# Shaping a minibinder against a fungal A/B barrel protein

The binder covers a largely helical surface on the stress-response A/B barrel domain-containing protein of the Colletotrichum gloeosporioides species complex. Prolines and other nonpolar residues mix with charged ones along this patch, which extends onto nearby loops and a strand.

Target sequence: MPFIHIVLMRFKSDSSPAEIEKALKRSWDLQHECVHPSTQKPYIISIVSGKNSSIVPNKYGFTHSTKIEFENAEDCAYFIKEDPAHKVLFPMFHSLTEEILVMDYTPGCLDV

Starting minibinder, 90 residues: MSRRRRERRERLRRKFGPRNRRQLRRKRREYGNPREFADIILEAYKKNGRYFSEEDQEEFLELYRKTKESGSEEDLLELLLFYFDVFSEN

In silico complex, binder last:
Amino acid sequence: MPFIHIVLMRFKSDSSPAEIEKALKRSWDLQHECVHPSTQKPYIISIVSGKNSSIVPNKYGFTHSTKIEFENAEDCAYFIKEDPAHKVLFPMFHSLTEEILVMDYTPGCLDV
Amino acid sequence: MSRRRRERRERLRRKFGPRNRRQLRRKRREYGNPREFADIILEAYKKNGRYFSEEDQEEFLELYRKTKESGSEEDLLELLLFYFDVFSEN
């Protein structure tokens, strides 16, 4: 079943725009760089990022979002816990952001 | 060196073998030399390090200083994997 990983980012006001762009562009490359160790096949279905351009008031100040789609939750767990390309990128985003929020879900699973 | 620190280092060596470390070295070079990348990790630590135990905070700073002194890829990878391991546990 498809699995969605949503990241909301509030970049620091004093973070360099060039460094922010570099980090976001590097996250695009993860689609090709993140592979299963046994098969060496890419496992990320899609990565998209964008600047918040909503006309809804931005009370929480999030500036950008990245959406990553996986075939299953196990691939998302490997991405989060093990993947070396993600591990290298991880501190870069931490250093540039004031806040990161993550939501992971299976589309259509609405259990309340 | 404490038993806990030795055990973590052994676990990380087993978990992240030569192939994984080569991939990490290759990809991380896009972010500057080892001293520059260590400073990126330090900035991340300033945000999140308060959640580390006192022993882990001391070990982080020791690994950071060692990397800044040596400028070596090996010390940088030890620092990176340490930071990631401790952060992932919290």

All structures and binding effects here are computed, not measured. Each variant is compared with the working design, the best so far. Target residues are labelled as such; all others belong to the binder.

## 1. F84Y

F84Y, in helix 5, makes no appreciable difference in silico. The starting design cannot be placed reliably on the target, and the added hydroxyl does not change that. The start remains the working design.

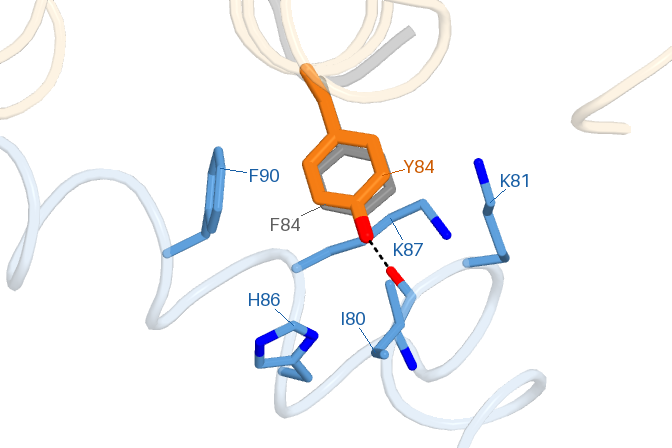
F84Y near target K87 and F90, with the old side chain gray, the new one orange and target residues blue. Throughout, dashed lines are the polar contacts of just the one model drawn; the discussion ignores those that don't recur across predictions.

## 2. N20Y and R28L

Together, N20Y and R28L in helix 2 bring a large predicted gain. The binder now docks in a defined way. Y20 hydrogen-bonds to the backbone of target E82 and lies against target E82, P84 and K87, while L28 meets target V88. A ring against proline and a leucine against valine both make chemical sense, but their contributions cannot be separated here. Both are carried forward.

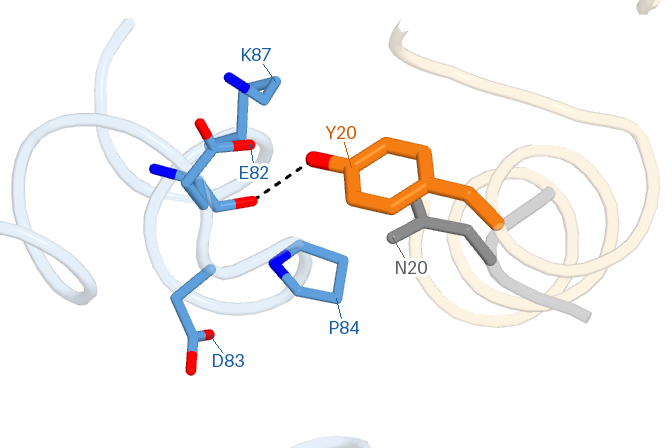
N20Y beside target E82, P84 and K87.

## 3. L24F

The helix 2 mutation L24F underperforms in silico. Leucine touches target P84; phenylalanine also reaches target K87 and V88. Elsewhere, L80 gains target V88 and E43 loses target S95, so the larger ring may shift how the binder sits. Leucine stays.

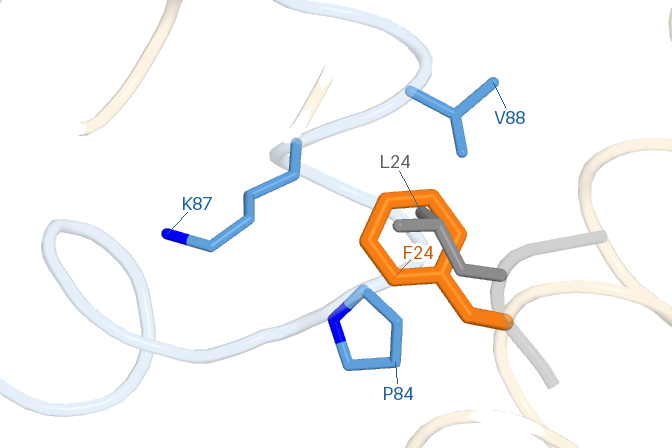
L24F with target P84, K87 and V88.

## 4. I41Y and F87I

Combining I41Y in helix 3 with F87I in helix 5 is predicted to be severely damaging. In the working design, I41 rests on target P91, and F87 on target F90 and H94; the variant has no reliable docking arrangement. Tyrosine may crowd the proline, although either mutation could be responsible. Neither is kept.

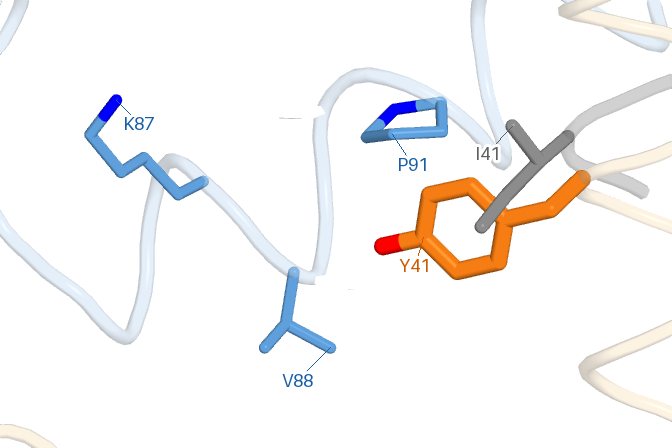
I41Y near target V88 and P91.

## 5. K47V and F87Y

K47V with F87Y is predicted to be tolerated, without benefit. In helix 3, valine gives up the lysine's hydrogen bond to target T97 and only grazes the surface. Y87 preserves the ring contacts with target F90 and H94, while F37 loses target M92. The working design is unchanged.

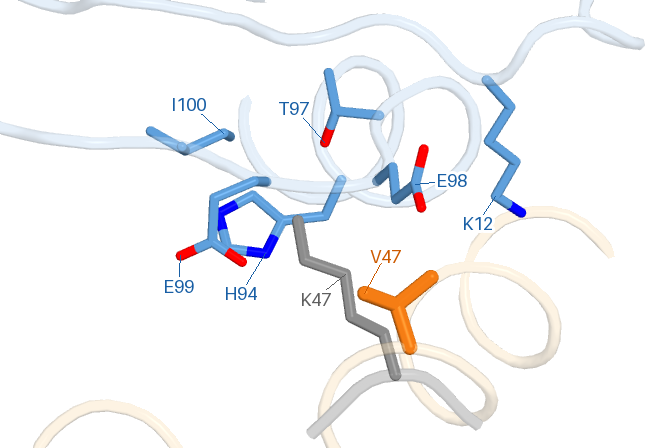
K47V near target K12, H94, T97 and E98.

## 6. Y20N and K47L

With Y20N and K47L, the modelled interface deteriorates sharply. Asparagine retains neither the tyrosine's packing nor its backbone hydrogen bond, and L47 trades the bond to target T97 for contact with target H94. Since the previous variant tolerates losing K47, Y20N is the likelier cause. Both are dropped.

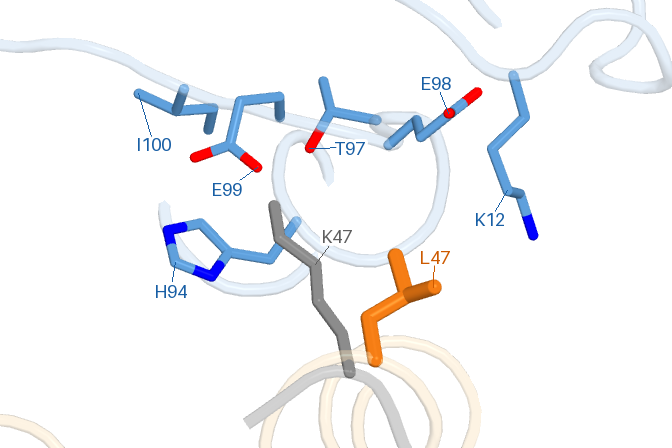
K47L near target H94 and T97.

## 7. F84T

F84T outperforms the working design in silico. Threonine lets go of target K81 but still touches target K87 and F90. Farther away, K47 gains hydrogen bonds to the backbone and side chain of target H94, plus contact with target E98. Removing bulk from helix 5 may let helix 3 settle more closely. T84 joins the working design.

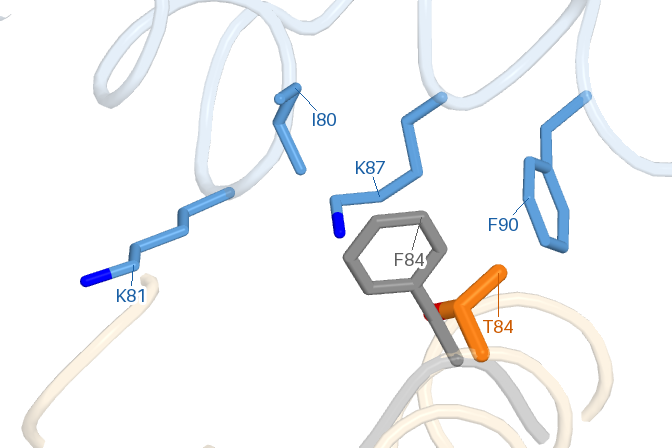
F84T beside target K81, K87 and F90.

## 8. Y31F and T84I

Pairing Y31F with T84I gives a predicted loss. In helix 2, F31 keeps the tyrosine's contacts with target R26, V88 and M92 and adds target L89. I84, however, loses target F90, and K47 loses its hydrogen bonds to target H94. That points toward position 84 without isolating it, and neither mutation is retained.

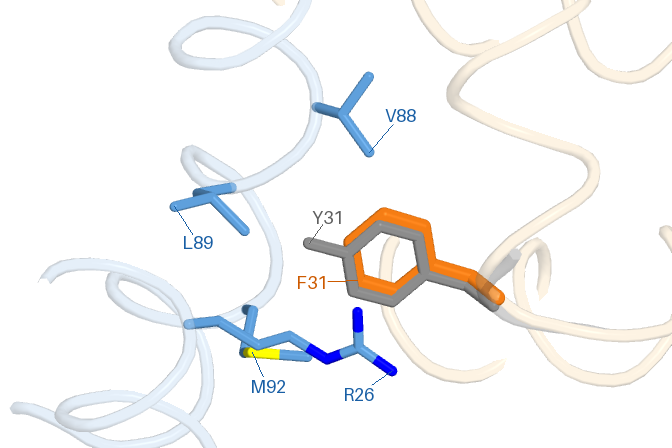
Y31F among target R26, V88, L89 and M92.

## 9. L24D and T84Y

The variant carrying L24D and T84Y underperforms badly in silico. D24 adds a salt bridge to target K87, and Y84 hydrogen-bonds to target H86 and the backbone of target I80. Meanwhile, Y20 loses its backbone bond to target E82 and its contact with target P84. The new polar contacts may come at the expense of more valuable ones, and the pair is set aside.

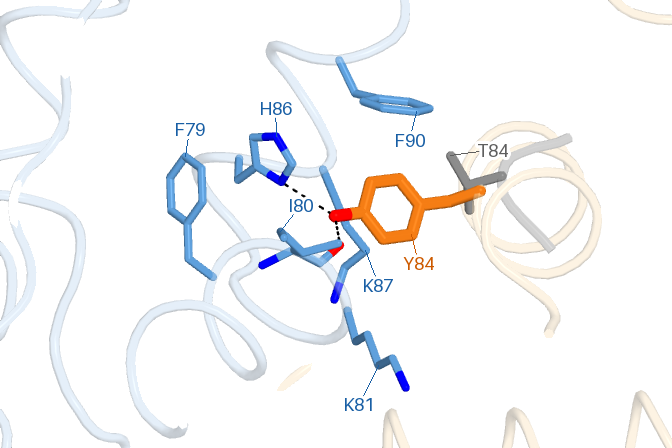
T84Y with target I80, H86, K87 and F90.

## 10. F16Q

F16Q, in a loop, is predicted to be damaging. Phenylalanine leans on target K87, whereas glutamine finds no lasting partner. D85 picks up a salt bridge to that lysine, but K47 loses its bonds to target H94. Lysine has a long hydrocarbon stem, which a ring probably covers better than an amide. F16 stays.

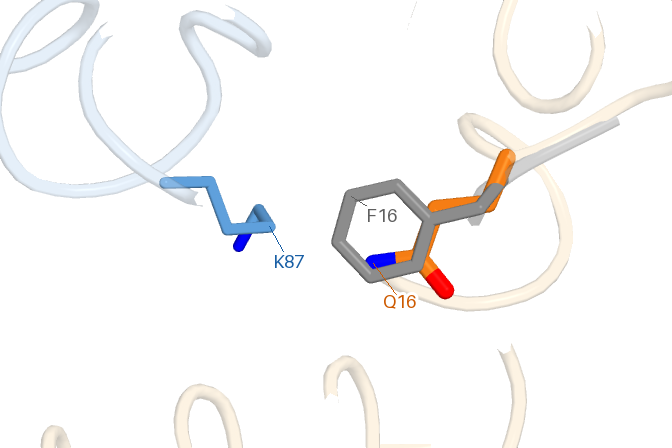
F16Q beside target K87.

## 11. L28W

The modelled interface deteriorates with L28W. Tryptophan reaches only target V88, as leucine does, and neighbouring K27 loses its salt bridge to target E33. The extra bulk seems to disturb helix 2 without finding a new partner, so leucine remains.

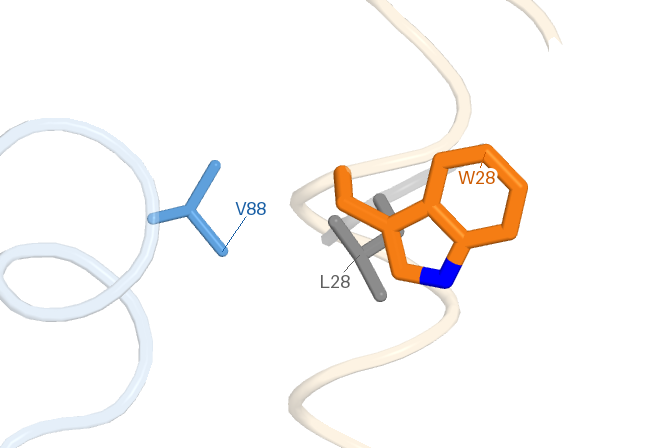
L28W beside target V88.

## 12. L80W

A large predicted loss follows from L80W in helix 5. Leucine sits against target P91; with tryptophan, the binder can no longer be placed with confidence. There is probably too little room for an indole here, and L80 is retained.

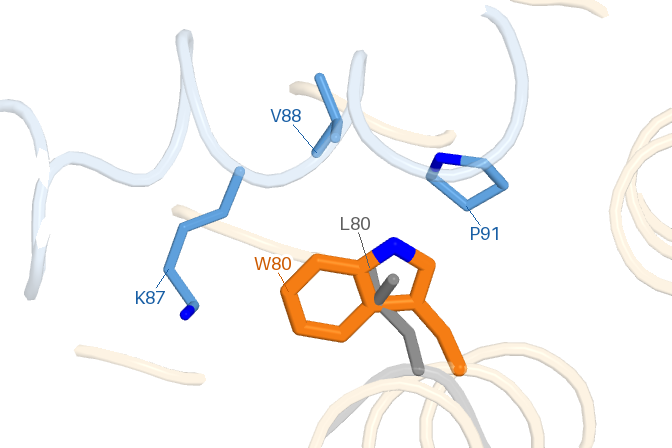
L80W near target K87, V88 and P91.

## 13. Y20L

Y20L on its own is predicted to be highly damaging. Leucine still touches target P84, but loses target E82 and K87, and its side chain cannot donate the hydrogen bond. K47 also loses its bonds to target H94. Hydrophobicity alone appears insufficient at this position, and tyrosine stays.

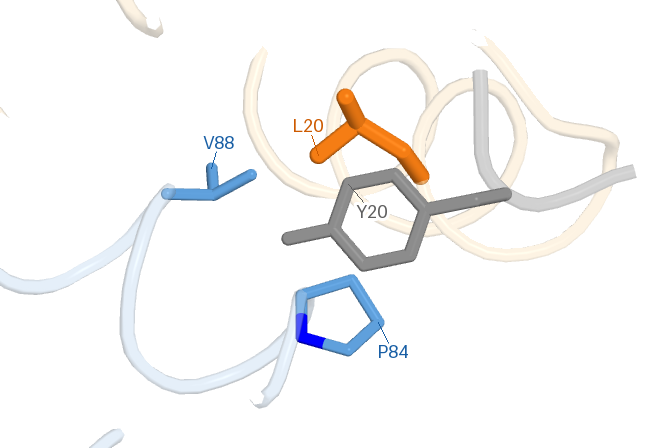
Y20L near target P84 and V88, with the old binder superimposed on the new pose.

## 14. Q23E and F87A

Q23E with F87A comes out about level in silico. In helix 2, E23 rests on target P84, which glutamine only brushes. A87 keeps target F90 but loses target H94. The ring at binder position 87 looks dispensable, unless E23 compensates for it. Neither mutation is adopted.

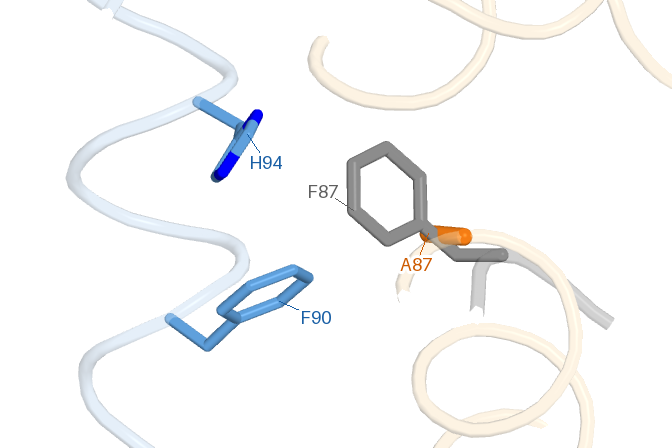
F87A beside target F90 and H94.

## 15. Y20D and L81M

Y20D and L81M together cause a steep predicted loss. No dependable pose remains to preserve the Y20 contacts or the packing of L81 on target K87. Aspartate removes the ring and would bring negative charge near target E82, a plausible cause, though methionine may contribute. Both are discarded.

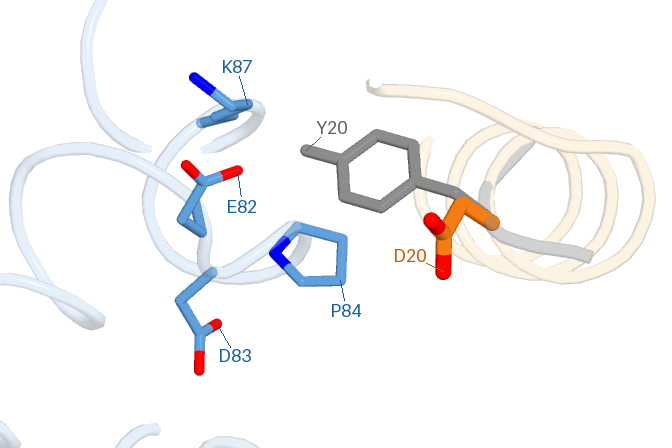
Y20D near target E82, D83, P84 and K87.

## 16. I40F

In helix 3, I40F underperforms in silico. Isoleucine packs against target M92, while phenylalanine loses that contact and merely skims target P91 and S95. The compact, branched side chain apparently fits better, and it stays.

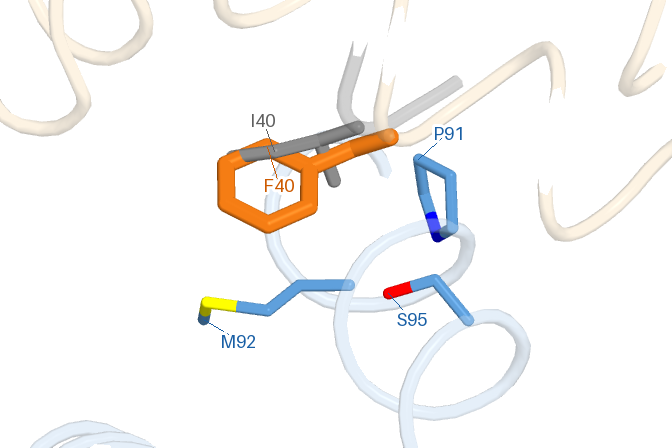
I40F with target P91, M92 and S95.

## 17. K15N

K15N, in helix 1, is predicted to be tolerated. Lysine makes only glancing contact with target K81 and E82, so there is presumably little to lose when asparagine makes none that persists. The working design keeps K15.

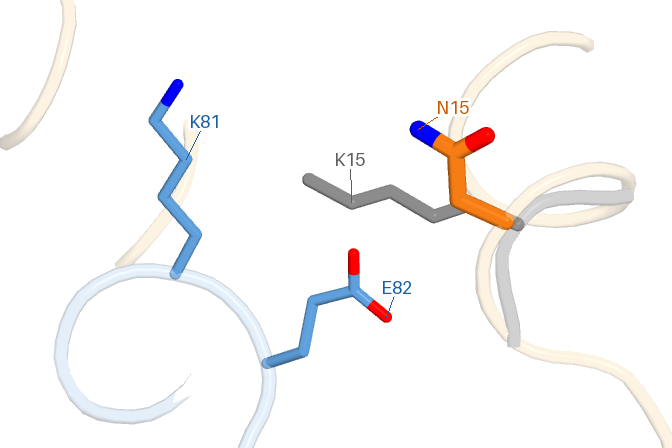
K15N near target K81 and E82.

## 18. K47N

The modelled interface improves with K47N. Lysine hydrogen-bonds to target H94 and T97; asparagine bonds to target K12 and the backbone of target H94 and S95. Y83 also gains packing on target P91 and H94 and a hydrogen bond to the latter. A short, neutral amide can both donate and accept hydrogen bonds, which may suit a site between backbone groups and a target lysine. N47 is carried forward.

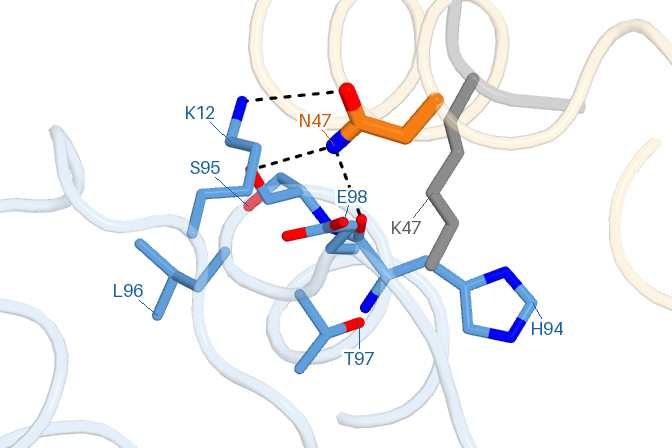
K47N among target K12, H94, S95 and T97.

## 19. N47Y

N47Y results in a predicted loss. Tyrosine packs against target E98 and bonds to its backbone, but abandons the asparagine's links to target K12, H94 and S95. Its hydroxyl probably lies too far out to serve those partners. Asparagine stays.

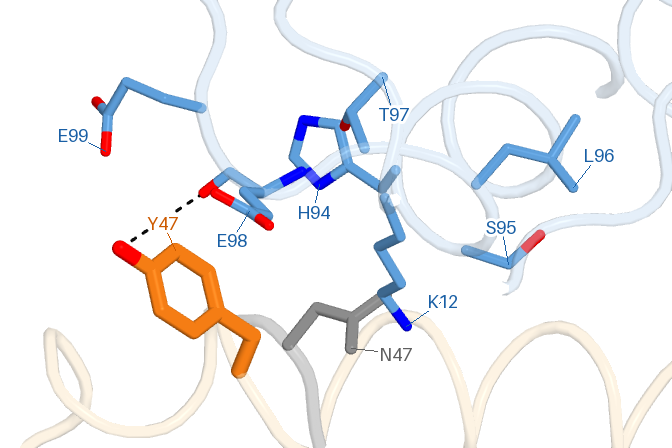
N47Y among target K12, H94, S95 and E98.

## What this target wants from a binder

The best design carries N20Y, R28L, K47N and F84T. It far outperforms the start in silico and has a confidently modelled interface.

Final sequence: MSRRRRERRERLRRKFGPRYRRQLRRKLREYGNPREFADIILEAYKNNGRYFSEEDQEEFLELYRKTKESGSEEDLLELLLFYTDVFSEN

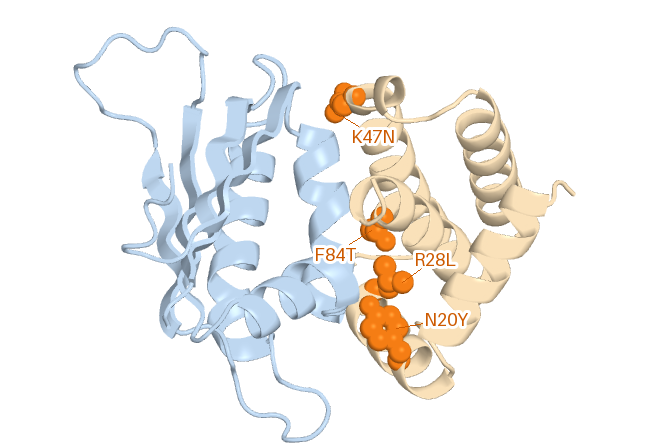
The final complex, with the target pale blue, the binder pale orange and side chains that differ from the start as orange spheres.

The predictions most clearly favor tyrosine at position 20, where one side chain covers target P84 and K87 and bonds to the backbone of target E82. Every variant replacing it fares far worse, although only leucine is tested alone. Nearby, position 16 does better with a ring than an amide against target K87.

Along target P84, V88, P91 and M92, the models favor medium-sized aliphatic residues: L24, L28, I40 and L80. An aromatic replacement at any of them gives a predicted loss, largest at position 80. I41 may follow the same rule, but its evidence comes from a double mutation.

Beside target K87 and F90, threonine is favored over phenylalanine at position 84. Near target K12, H94 and S95, the preference is for a short amide at position 47. Position 15 appears more permissive, as does 87 in some combinations. Above all, the predictions argue against adding bulk to the nonpolar contacts or gaining new polar bonds at the cost of dislodging Y20.